# Minibinder variants against a NadR/Ttd14 AAA domain protein

The target is a NadR/Ttd14 AAA domain-containing protein from Flavobacteriaceae.

Target sequence: MEKQIHRIVITGAPGTGKTAVIEALQELGYHIFPEVIREFTSEETALQESPQEATNPIVFAEDSEGFNRRLLRGRQKQYLDGSALAQPLFYDRGLPDVLAYMDYFEQSYTEEFERYCLDHRYDLVFIMPPWESIFHADGGRFETFQQAKELHHSLMSSYERFGYPLIEVPKNTIEKRVAFILEQLNR

Starting binder: MSRRGRESAKERVELLIQILLYLMDDGELSDEVKRLIRRGFRLIEEDDEEKLREIIEEFRRALR

All structures and binding effects described here are computed, not measured.

## 1. D25->L + R60->Y

Predicted affinity is lower than for the starting design. Binder D25, in helix 1, forms salt bridges with target K18 and R93 and a backbone hydrogen bond to T19, all of which leucine loses. In helix 3, Y60 gives up the arginine's contact with target I58, and the binder shifts. The lost charge pairing is a likely cause, though the mutations are not tested separately.

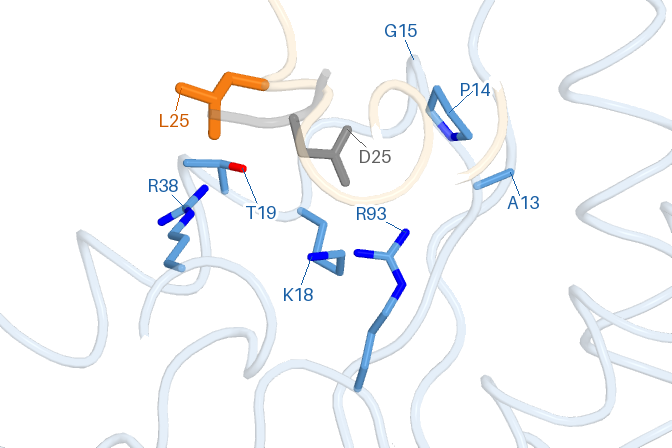
D25->L near target K18, T19 and R93, with the old side chain gray, the new one orange and target residues blue. Only one of the repeated predictions is pictured each time, with dashes for its possible hydrogen bonds; the text follows the consensus of the predictions, so the two can differ.

## 2. E14->L + I17->L + E28->M

This combination is predicted to be harmless but brings no gain, so the starting design remains the current lead. Binder positions 14 and 17 rest against target F105 before and after, suggesting that leucine serves adequately at both. Loop position 28 finds no lasting partner with either side chain.

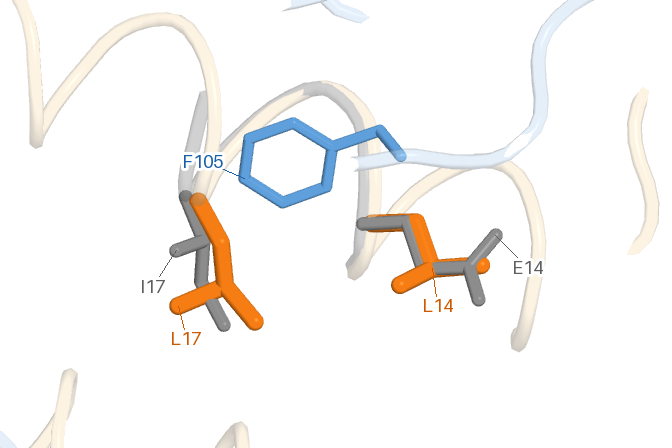
E14->L + I17->L beside target F105.

## 3. L15->N + L16->E

The modelled interface deteriorates sharply. Binder L15 covers target A61, D63, S64 and F67, whereas asparagine reaches only S64. Binder L16 lies against target P57, I58 and A61, whereas glutamate merely grazes V59. A small amide and a charge probably cover this largely nonpolar patch poorly.

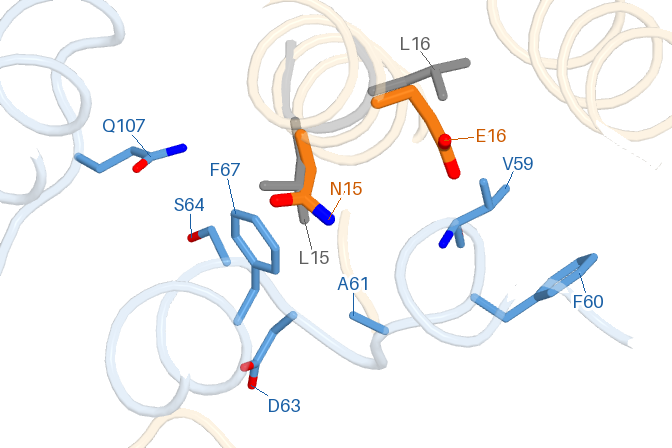
L15->N + L16->E near target V59, A61, S64 and F67.

## 4. L23->I + F41->A

Predicted affinity is much lower. Binder F41, in helix 2, meets target Y104, F105 and Q147, while alanine hardly reaches Q147. Binder I23 retains target I37 but loses P57. Removing the ring from its aromatic neighbors plausibly costs most, although either mutation may contribute.

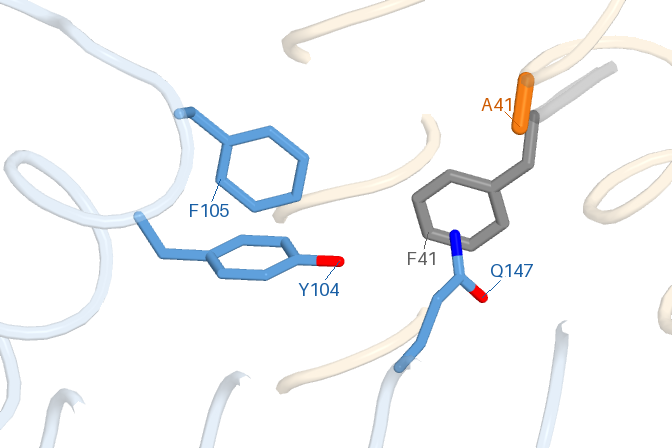
F41->A opposite target Y104, F105 and Q147.

## 5. D26->Q + E28->M

The modelled interface improves, and this variant becomes the current lead. At the end of helix 1, binder D26 has a salt bridge to target R38. The longer, neutral glutamine instead hydrogen-bonds to target R38 and D92 and lies against E35 and R38. An amide, which both donates and accepts hydrogen bonds, may suit these mixed charges better. Binder M28 now also leans on target R38, so it may share in the gain.

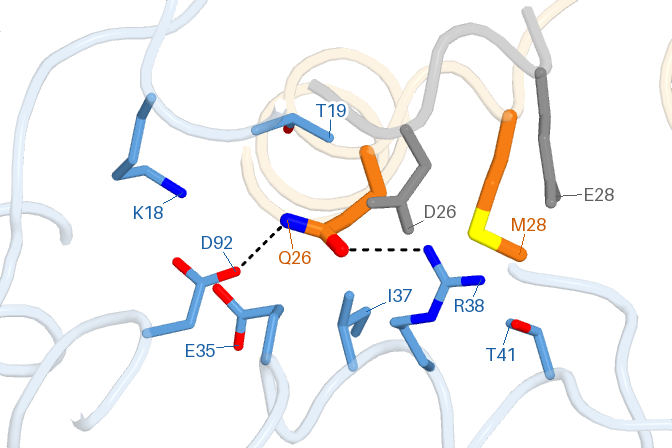
D26->Q + E28->M near target E35, R38 and D92.

## 6. R6->A + L21->F + Q26->N

Together these are predicted to be very harmful. Binder N26 still bonds to target R38 but, being shorter, misses D92. Binder F21 adds target Q147 and L151 to the leucine's contacts with P14 and F105, and loop residue 6 loses only a faint contact with target E62. The missing hydrogen bond may matter, but a poor fit of the larger ring cannot be excluded.

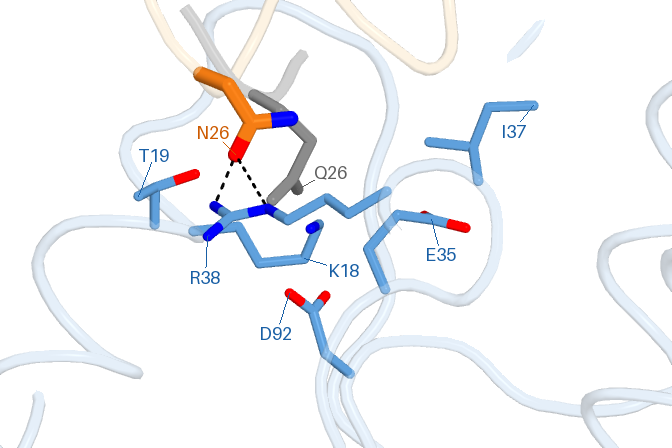
Q26->N beside target E35, R38 and D92.

## 7. R12->A + Y22->V + L23->V

Predicted affinity is far lower, and the variant cannot be placed reliably on the target. In the current lead, binder Y22 sits among target I37, F67, L71, R93 and Y101, binder L23 touches target I37, and binder R12 pairs with target E62. Valine is probably too short to fill the tyrosine's site, though there are no dependable new contacts to confirm this.

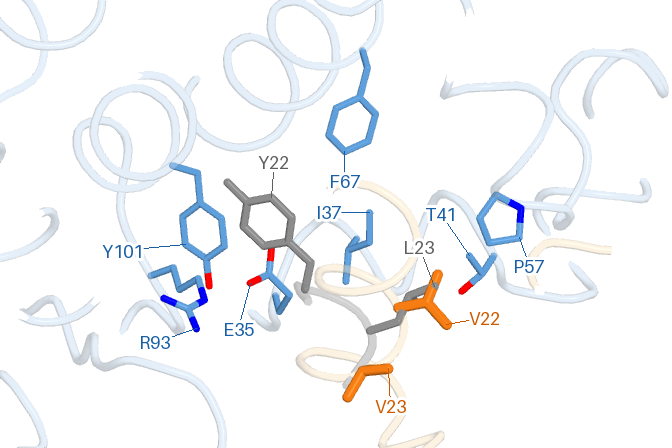
Y22->V + L23->V superimposed on the current lead's pose, near target I37, P57, F67 and Y101.

## 8. E14->L + L15->H + R38->A

Predicted affinity is higher, and all three mutations pass into the current lead. Binder H15 keeps the leucine's contacts with target A61, D63 and S64, adds F67, and hydrogen-bonds to the F60 backbone. Binder L14 settles against target F105 and E106. In helix 2, replacing binder R38 removes a positive charge beside target R141, and the alanine touches target E143. The new hydrogen bond and reduced repulsion are both plausible causes; E14->L also appeared in variant 2, which gave no gain.

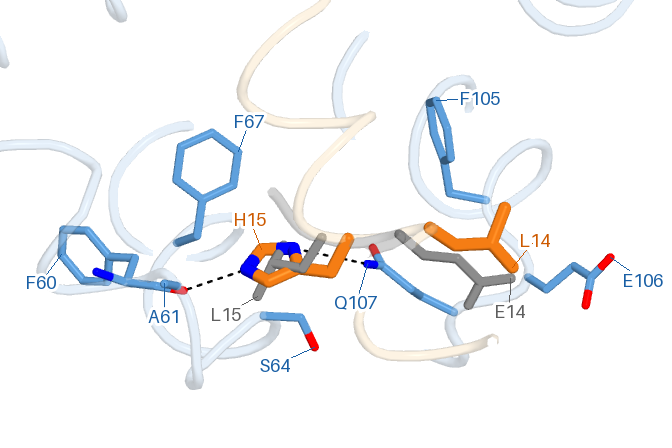
E14->L + L15->H near target F60, F67, F105 and E106.

## 9. Q18->M + Y22->D

The modelled interface deteriorates severely, and the binder changes position. Binder M18 loses the glutamine's hydrogen bonds to target N68 and Q107. Binder D22 leaves target I37, F67, L71 and Y101, gaining a salt bridge to R93 but approaching the negative E35. The new ion pair apparently cannot offset the lost packing and hydrogen bonds.

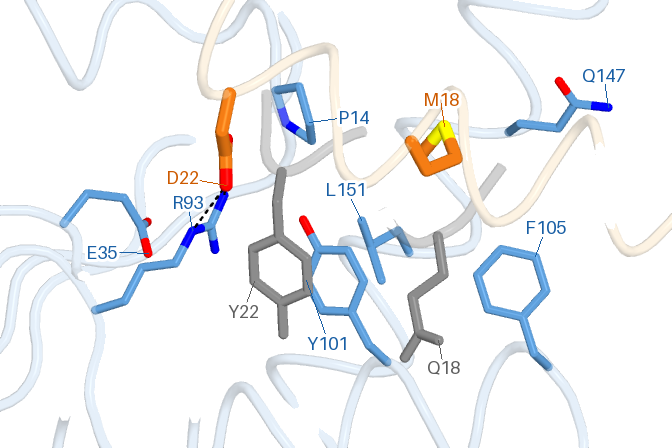
Q18->M + Y22->D near target E35, R93, F105 and L151.

## 10. H15->L + Y22->M

This pair is predicted to be strongly harmful. Restoring binder L15 removes the bond to the target F60 backbone and contacts with D63 and F67. Binder M22 touches the same target residues as tyrosine, so its contacts reveal no defect. A flexible chain may fill that site less well than a ring, but its effect cannot be separated from the loss of histidine.

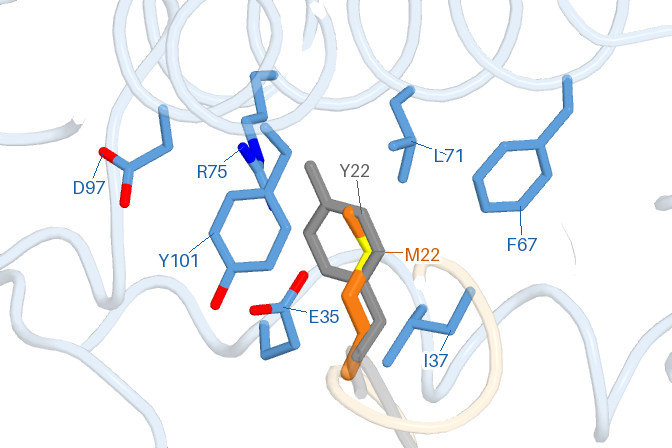
Y22->M among target I37, F67, L71 and Y101.

## 11. D31->N + L63->N

With these mutations, predicted affinity is lower. Binder position 31 only skims target G139 in either form. In helix 3, binder position 63 moves from target I58 to P57, while binder H15 loses its hydrogen bond. Asparagine may suit those nonpolar partners less than leucine, but the contacts offer no firm explanation.

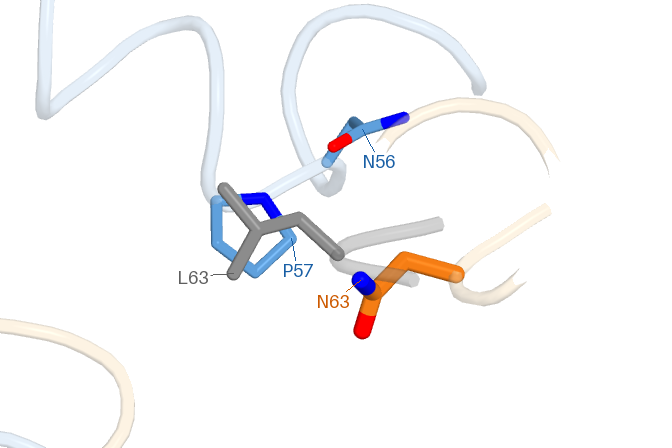
L63->N near target N56 and P57, with the old binder superimposed on the new pose.

## 12. Y22->I + D25->Q

The modelled interface deteriorates greatly. Binder I22 retains target I37 and Y101 but no longer reaches F67 or L71. Binder Q25 hydrogen-bonds to target R93 and the G12 and A13 backbone, yet loses the salt bridges to K18 and R93. Shallower packing and the missing negative charge could each contribute.

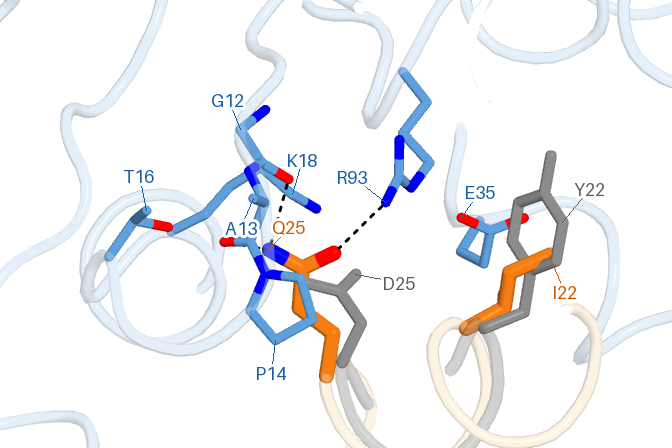
Y22->I + D25->Q near target G12, A13, K18, E35 and R93.

## 13. L16->M + D31->F + K34->L

Predicted affinity is much lower than for the current lead. Binder K34 hydrogen-bonds to the target D138 backbone and lies along G139 and R141, whereas leucine only brushes R141 and T144. Binder F31 makes little contact, and M16 keeps target A61. The helix 2 mutations probably weaken the hold on this polar target loop without adding useful nonpolar packing.

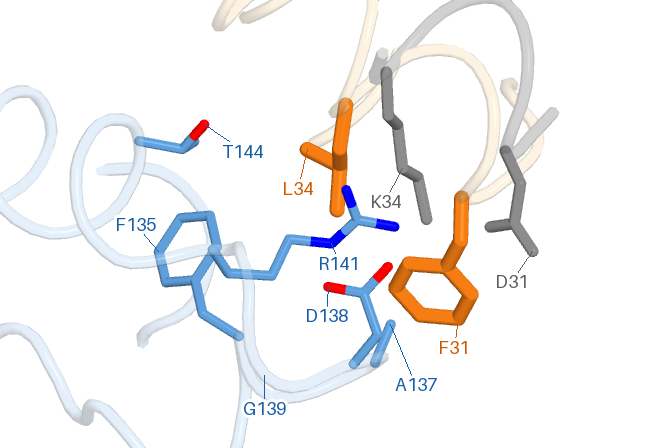
D31->F + K34->L beside target D138, G139, R141 and T144.

## 14. E7->M + R60->K

Predicted affinity is essentially unchanged, and neither mutation is kept. Binder K60 preserves the salt bridge to target E62 and adds contacts with I58 and A61, while loop residue M7 meets target E62. Either positive side chain appears adequate at binder position 60.

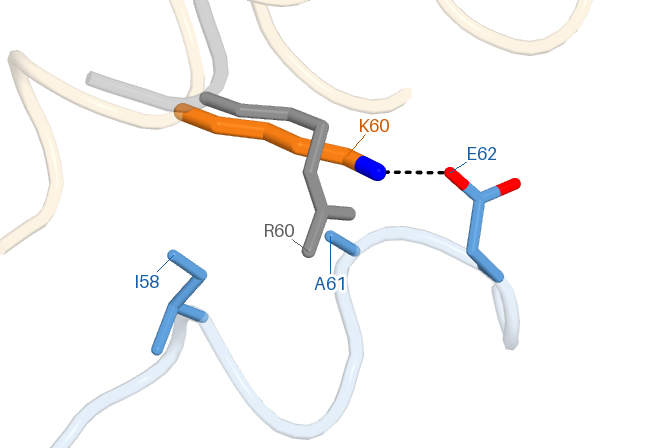
R60->K near target I58, A61 and E62.

## 15. L21->A + D25->K + L63->N

These mutations are predicted to be highly harmful, and no reliable binding arrangement emerges. In the current lead, binder L21 and L63 rest on target F105 and I58, respectively. Lysine at binder position 25 would put a positive charge where aspartate pairs with target K18 and R93. Repulsion there, compounded by lost packing, is a reasonable inference.

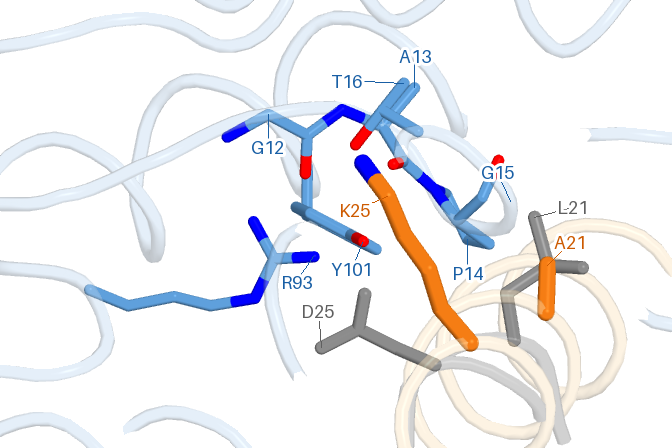
L21->A + D25->K superimposed on the current lead's pose, near target P14, R93 and Y101.

## 16. L21->V + R35->P

The modelled interface deteriorates. Binder V21 touches target F142 instead of F105, and binder D25 loses its links to target K18 and T19. Binder P35 removes a like charge near target R141 but also the packing against it. Proline may additionally distort helix 2, so the cause remains unresolved.

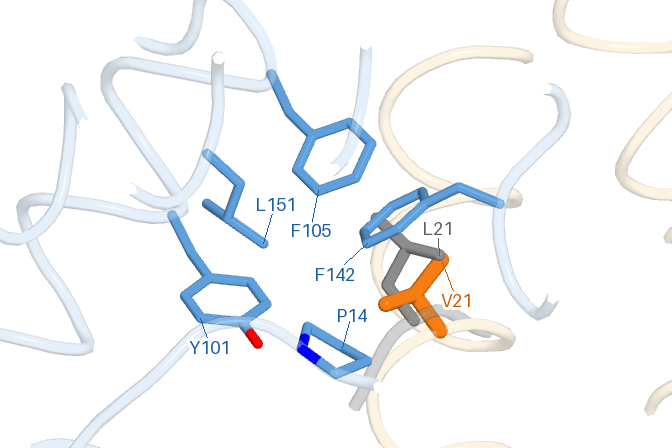
L21->V near target P14, F105 and F142.

## Final design and target preferences

The best design is variant 8, which carries E14->L + L15->H + D26->Q + E28->M + R38->A. Its predicted affinity is much higher than that of the starting design.

Final binder: MSRRGRESAKERVLHLIQILLYLMDQGMLSDEVKRLIARGFRLIEEDDEEKLREIIEEFRRALR

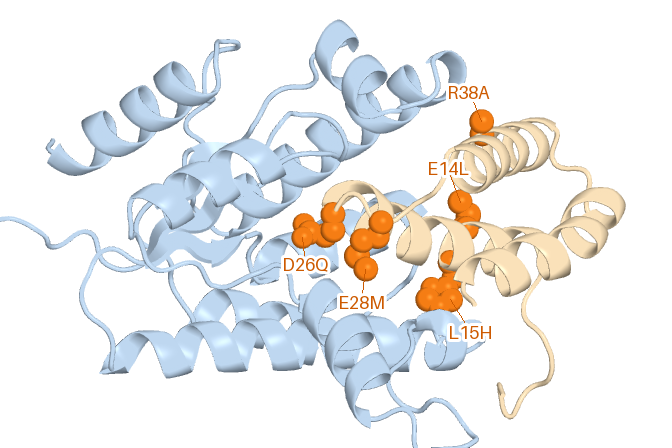
The final complex, with the target pale blue, the binder pale orange and side chains that differ from the start as orange spheres.

The predictions favor an interface carried mainly by binder helix 1, although each preference is inferred from combined mutations. They favor tyrosine at binder position 22 against target I37, F67, L71 and Y101, and aspartate at 25 beside target K18 and R93. Glutamine is preferred at 26 to reach target R38 and D92, and at 18 to bond with target N68 and Q107. Histidine at 15 combines packing with a bond to the target F60 backbone.

Around target F105, the predictions favor nonpolar cover from binder L21 and the F41 ring, with more latitude at positions 14 and 17. Facing the target D138 to E143 loop, they favor lysine at binder position 34 and possibly a small, neutral residue at 38. They disfavor removing or reversing the charge at binder position 25, replacing the rings at 22 or 41, shortening Q26, placing asparagine at 63 or an asparagine and glutamate pair at 15 and 16, and introducing proline at 35.